# Mutating a nanobody against a bacterial antidote protein

The starting design was a nanobody (VHH) whose CDR2 and CDR3 loops lay against a largely helical surface of its target, a putative addiction module antidote protein from bacteria. All structures and binding effects described here come from computer prediction, not from experiment.

Target sequence: MTNNKTWSEYRKSYLSDPEKAKSYLETAFEEFQTDDDRAALMLALRNVAEAQGGISKLAESVDMKRENLYRTLSEKGNPTLETLRDILNGLHLKIRLEPMVETS

Starting nanobody, numbered sequentially rather than by an antibody scheme: EVQLVESGGGLVQPGGSLTLSCAASGSTVSRLAVAWYRQAPGKKRELVAGIFRNGDTAYMDSVKGRFTISRDNAKNSVYLQMNSLRAEDTAVYYCAAGNEYRDYMQYWGQGTLVTVSS

In CDR3, binder Y101 nestled among target Y24, A28, A40 and A44 and hydrogen-bonded to target E31. Binder R102 formed a salt bridge with target E75, as did binder D103 with target R11 and R46. In CDR2, binder F52 rested against target W7, R11 and Y14, while binder R53 and D56 paired with target E31 and K20, respectively. Binder A33, L47, E100 and M105 also gathered around target W7.

## Variant 1: R to D at position 102, D to N at position 103

Predicted binding was weaker with D102 and N103 than in the starting design. Binder D102 placed a negative charge near target E75, where arginine had made a salt bridge, and lost contact with target L43. Neutral binder N103 traded salt bridges to target R11 and R46 for a hydrogen bond to R11. Poorer charge matching probably explains the result.

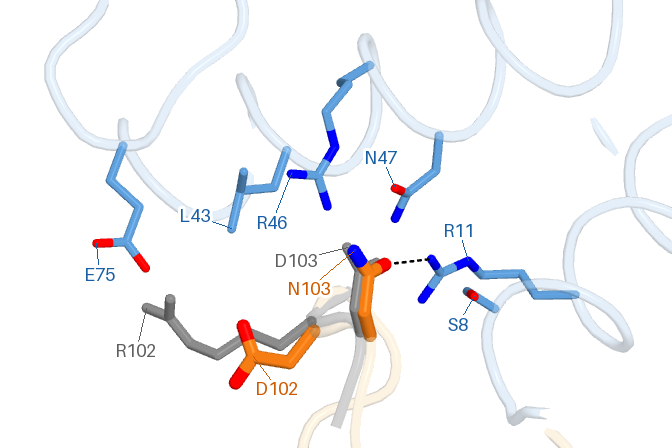
R to D at position 102 and D to N at position 103 near target R11, R46 and E75, with old side chains gray, new ones orange and target residues blue. Throughout, dashed lines are the polar contacts of just the one model drawn; the text follows the consensus of the predictions, so the two can differ.

## Variant 2: R to K at position 53, Y to I at position 101, D to S at position 103

The combination of K53, I101 and S103 was strongly disfavored by the calculation, so the starting design was kept. The nanobody could not be placed reliably on the target, leaving no new contacts to interpret. Removing the extensively packed ring of binder Y101 is a plausible cause, though it cannot be separated from the other mutations.

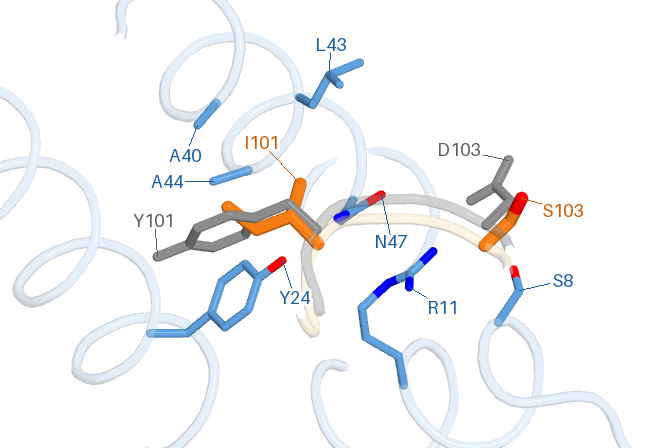
Y to I at position 101 and D to S at position 103, with target R11, Y24, A40 and A44.

## Variant 3: E to Q at position 100, M to F at position 105

With Q100 and F105, the variant scored above the starting design and became the working design. Binder Q100 stayed against target Y24 and gained a backbone hydrogen bond there, while giving up glutamate's contacts with target W7. Binder F105 lay against W7, as methionine had. An aromatic ring may suit that tryptophan better than a flexible chain does, but either mutation could account for the gain.

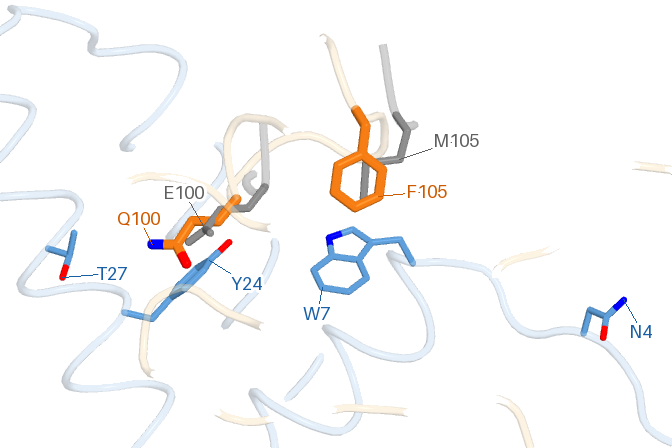
E to Q at position 100 and M to F at position 105, with target W7 and Y24.

## Variant 4: V to M at position 34, R to L at position 102, F to M at position 105

Introducing M34, L102 and M105 was computed to be unfavorable. Binder L102 kept a backbone hydrogen bond to target R11 but lost the salt bridge to target E75 and, despite being hydrophobic, the packing against target L43. Binder M105 still touched target W7, and position 34 made no lasting contact either way. The missing charge, the missing ring or both may have mattered.

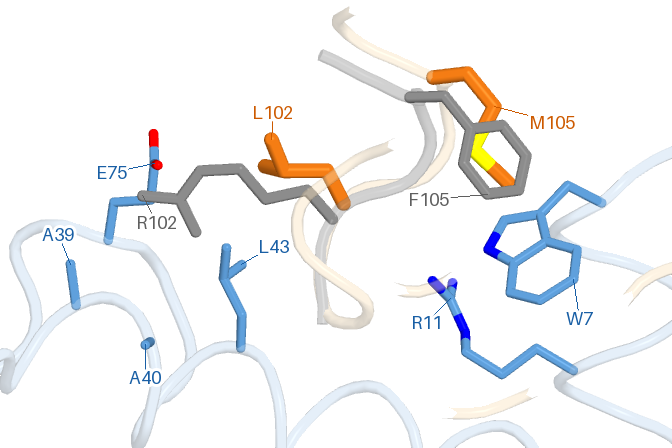
R to L at position 102 and F to M at position 105, with target W7, R11, L43 and E75.

## Variant 5: A to V at position 58, Y to E at position 104

The predicted effect of V58 and E104 was positive, and both entered the working design. Binder V58 met target Y10, as alanine had, and its branched side chain may cover the ring more fully. Position 104 had no stable target contact before or after. Hydrogen bonds lost in variant 3 returned, linking binder D56 to target Y14 and binder M60 to target Y10.

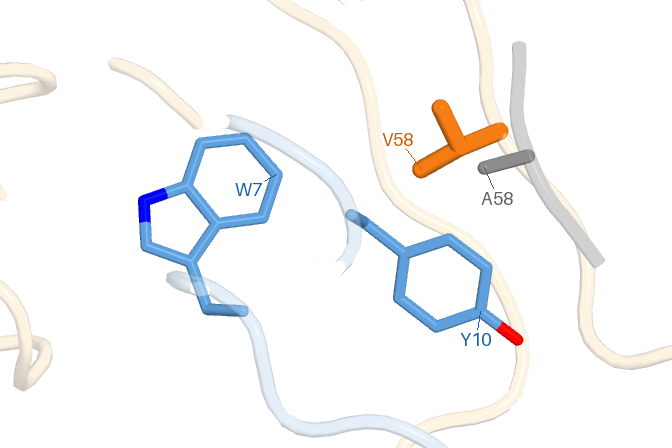
A to V at position 58, with target W7 and Y10.

## Variant 6: R to H at position 53, D to K at position 56

The variant carrying H53 and K56 scored below the working design. Binder H53 only grazed target T27 and E31, losing arginine's salt bridge. Binder K56 still leaned on target Y14 but lost the hydrogen bond to it and the salt bridge to target K20. A positive side chain is probably a poor neighbor for that lysine.

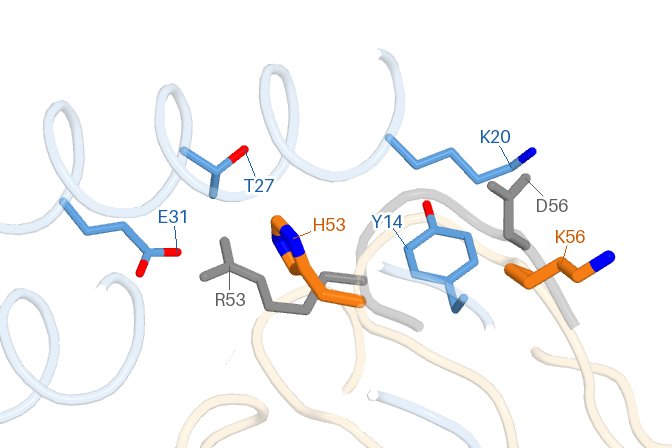
R to H at position 53 and D to K at position 56, with target Y14, K20, T27 and E31.

## Variant 7: D to F at position 56, Y to W at position 101

Together, F56 and W101 made predicted binding weaker. Binder F56 packed against target Y14 and K20 but could not reproduce aspartate's polar bonds. Binder W101 occupied the tyrosine's site and reached target T27, yet lost hydrogen bonds to target R11, A28 and E31. Added aromatic surface apparently did not compensate for these losses.

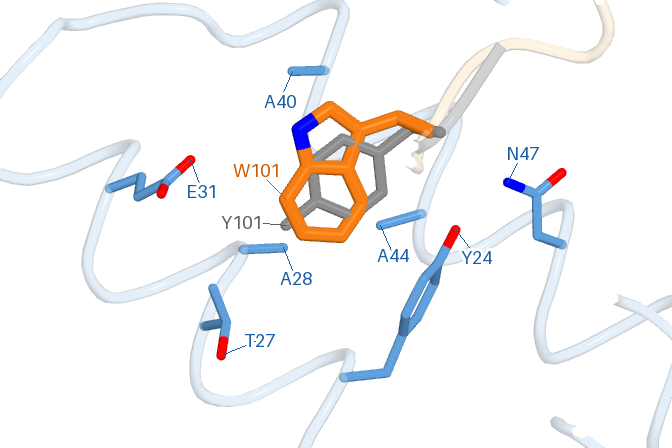
Y to W at position 101, with target Y24, T27, A28 and E31.

## Variant 8: R to G at position 53, D to A at position 103

Trimming the side chains to G53 and A103 was computed to be roughly neutral, and the working design was retained. Binder G53 no longer engaged target E31, while binder A103 only brushed target W7, S8 and R11. Both positions thus gave up salt bridges at little net cost. Such pairs may contribute little when their attraction barely repays the removal of water from the charges.

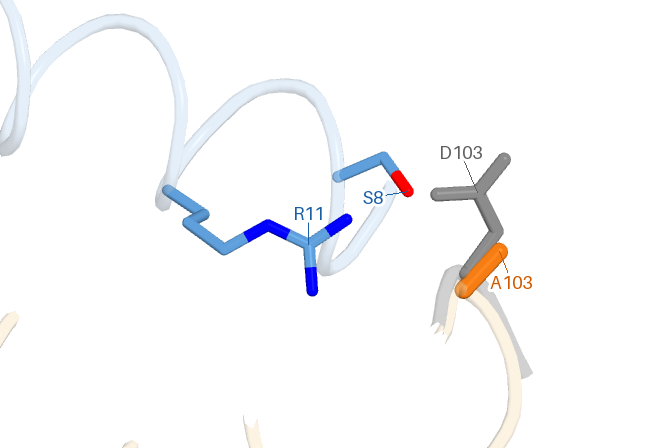
D to A at position 103, with target S8 and R11.

## Variant 9: F to I at position 52, N to T at position 54

The calculation disfavored I52 with T54. Binder I52 maintained contact with target W7 and Y14 but no longer reached target R11. Binder T54 preserved asparagine's hydrogen bond to Y14. This suggests that losing the broad phenylalanine ring was the greater problem, although contacts elsewhere also disappeared, including the hydrogen bond from binder Y101 to target A28.

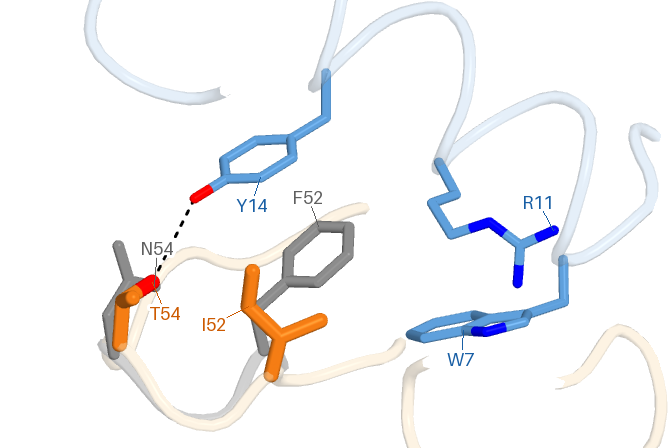
F to I at position 52 and N to T at position 54, with target W7, R11 and Y14.

## Variant 10: Y to W at position 101, F to W at position 105

Tryptophan at both 101 and 105 had a negative predicted effect. Binder W105 remained against target W7, while binder W101 again kept the packing but lost hydrogen bonds to target R11, A28 and E31. The resemblance to variant 7 suggests that this site prefers tyrosine, with its hydroxyl group, to a larger ring.

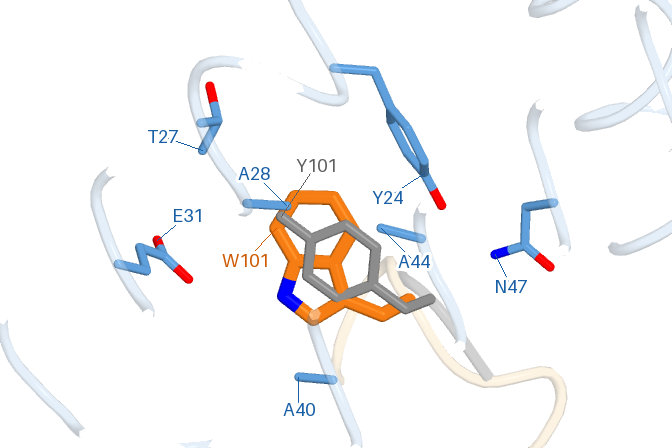
Y to W at position 101, with target Y24, A28, E31 and N47.

## Variant 11: R to K at position 53, Q to A at position 106

Predicted binding was stronger with K53 and A106, and both were carried forward. Binder K53 formed a salt bridge with target E31, just as arginine had, and position 106 had no persistent target contact in either form. The contacts do not explain the improvement.

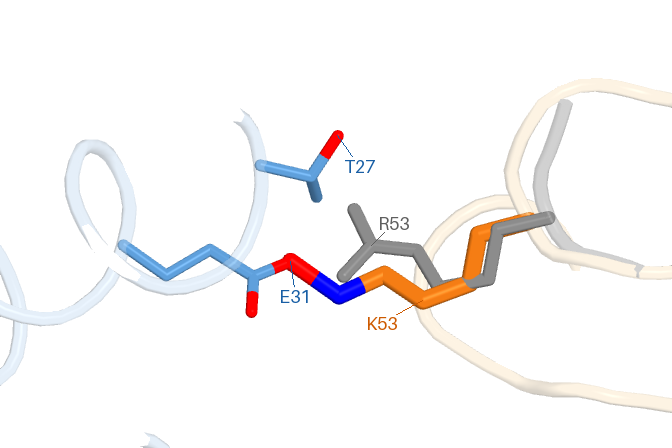
R to K at position 53, with target T27 and E31.

## Variant 12: R to G at position 31, G to S at position 55, N to S at position 99

The set of G31, S55 and S99 was favored by the calculation and joined the working design. Binder positions 31 and 55 made no sustained target contact before or after, and position 99 merely shifted a glancing contact from target A40 to W7. However, binder K53 gained packing against target T27, and binder Y101 against target E31. The mutations may have acted indirectly, by changing how the loops settled.

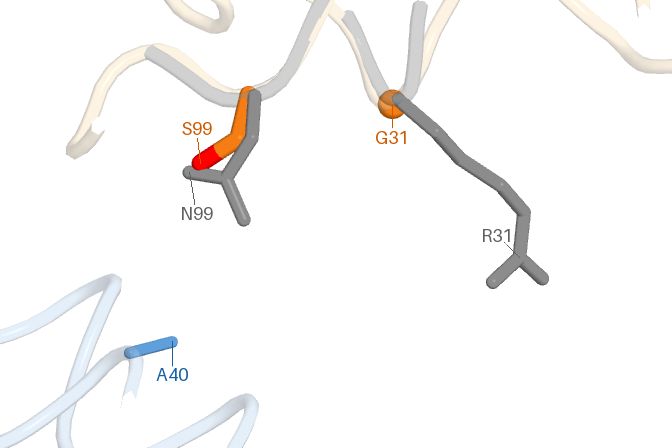
R to G at position 31 and N to S at position 99, with target A40.

## Variant 13: F to M at position 52, Y to E at position 59

Pairing M52 with E59 was computed to be unfavorable. Binder M52 kept contact with target W7 and Y14 but exchanged target R11 for Y24. Binder position 59 only skimmed target Y10 with either side chain. As in variant 9, a nonaromatic residue at 52 missed R11, perhaps because a flat ring fits better against arginine.

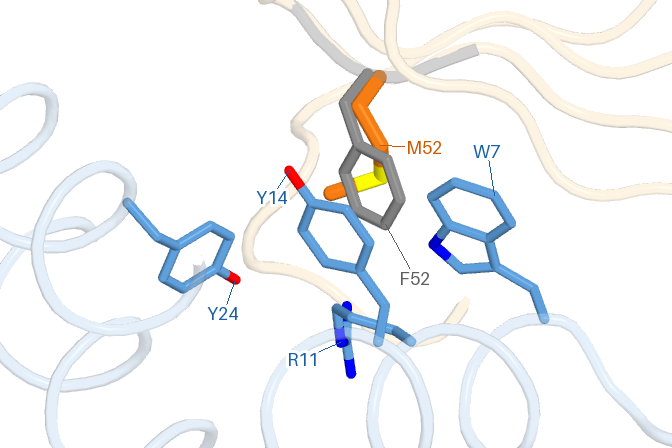
F to M at position 52, with target W7, R11, Y14 and Y24.

## Variant 14: Y to F at position 59, F to V at position 105

With F59 and V105, the nanobody scored below the working design. Binder F59, like tyrosine, made only marginal contact with target Y10. Binder V105 lost the packing against target W7, probably because valine is too short. Contacts elsewhere also thinned, including the packing gained in variant 12.

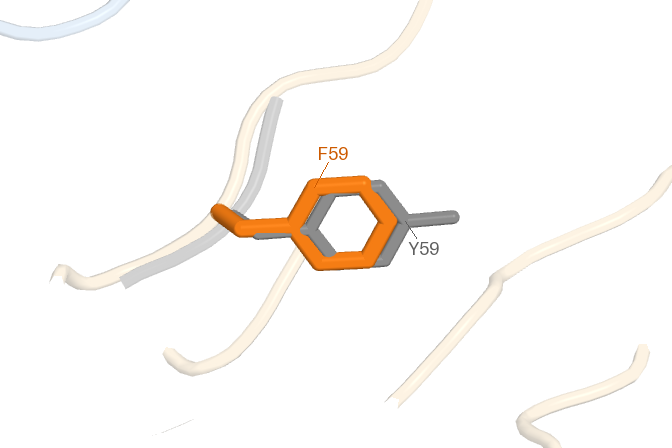
Y to F at position 59, with no target residue near enough to be drawn.

## Variant 15: F to V at position 52, R to W at position 102

Predicted binding was much weaker with V52 and W102. Binder V52 retained only target W7, losing R11 and Y14. Binder W102 spread over target A39, A40 and L43 but forfeited the salt bridge to target E75. The new hydrophobic contact apparently could not offset simultaneous losses in both loops.

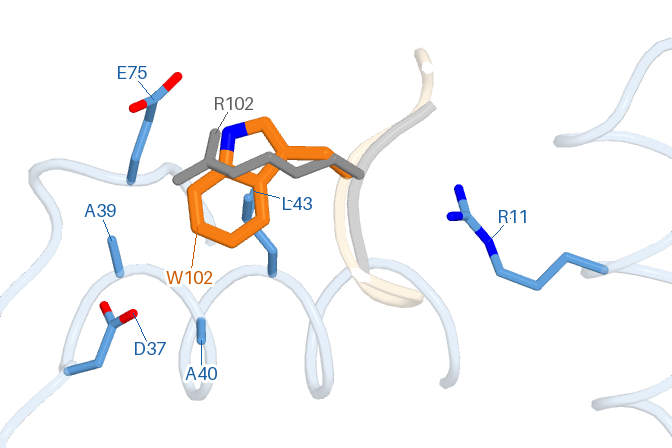
R to W at position 102, with target A39, A40, L43 and E75.

## Variant 16: D to Q at position 56, Y to M at position 101, F to W at position 105

The predicted effect of Q56, M101 and W105 was strongly negative. Binder Q56 lost the hydrogen bond to target Y14 and the salt bridge to target K20. Binder M101 preserved much of tyrosine's packing but not its hydrogen bonds to target R11, A28 and E31. Binder W105 still met target W7, so the missing polar bonds are a likely, though unproven, explanation.

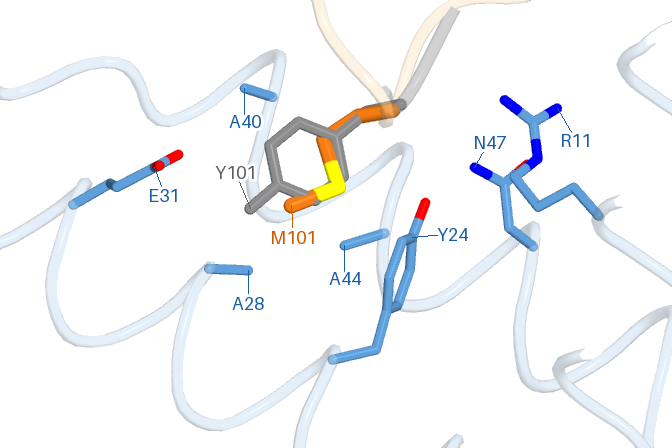
Y to M at position 101, with target R11, Y24, A28 and E31.

## Variant 17: K to V at position 53, R to K at position 102

Predicted binding was essentially unchanged by V53 and K102, and neither was adopted. Binder V53 lost the salt bridge to target E31 and scarcely reached target T27, echoing the tolerance seen in variant 8. Binder K102 lost contact with target L43 but kept the backbone hydrogen bonds and the salt bridge to target E75. Positive charge therefore seems more important at 102 than arginine's particular shape.

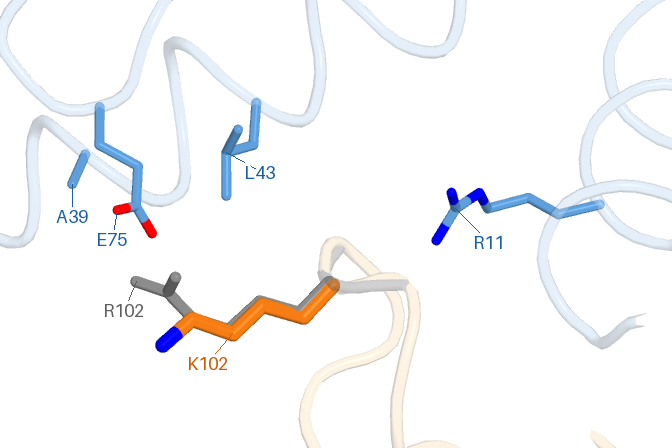
R to K at position 102, with target R11, L43 and E75.

## The final design

The best design was variant 12, which accumulated the mutations of variants 3, 5, 11 and 12. It scored far above the starting design, and its interface was predicted with confidence.

Final sequence: EVQLVESGGGLVQPGGSLTLSCAASGSTVSGLAVAWYRQAPGKKRELVAGIFKNSDTVYMDSVKGRFTISRDNAKNSVYLQMNSLRAEDTAVYYCAAGSQYRDEFAYWGQGTLVTVSS

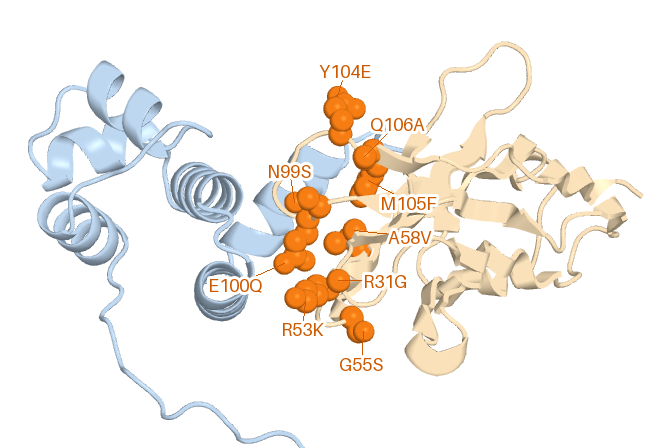
The whole final complex, with the target pale blue, the binder pale orange and side chains that differ from the start shown as orange spheres.

## What this target wants from a binder

Every variant combined mutations, so preferences at individual positions are inferences. In CDR3, the predictions favor tyrosine at binder position 101, which packs among target Y24, A28, A40 and A44 while hydrogen-bonding to target E31 and the A28 backbone. They also favor arginine or lysine at 102, facing target E75, and phenylalanine at 105, against target W7.

In CDR2, the predictions favor phenylalanine at 52, spanning target W7, R11 and Y14, and aspartate at 56, bonding to target Y14 and K20. Binder V58 against target Y10 and binder Q100 against target Y24 each accompanied a gain. The salt bridges from binder positions 53 and 103 appear more dispensable.

The calculations argue against removing the positive charge at 102, replacing the aspartate at 56, substituting nonaromatic side chains at 52, 101 or 105, and enlarging 101 or 105 to tryptophan.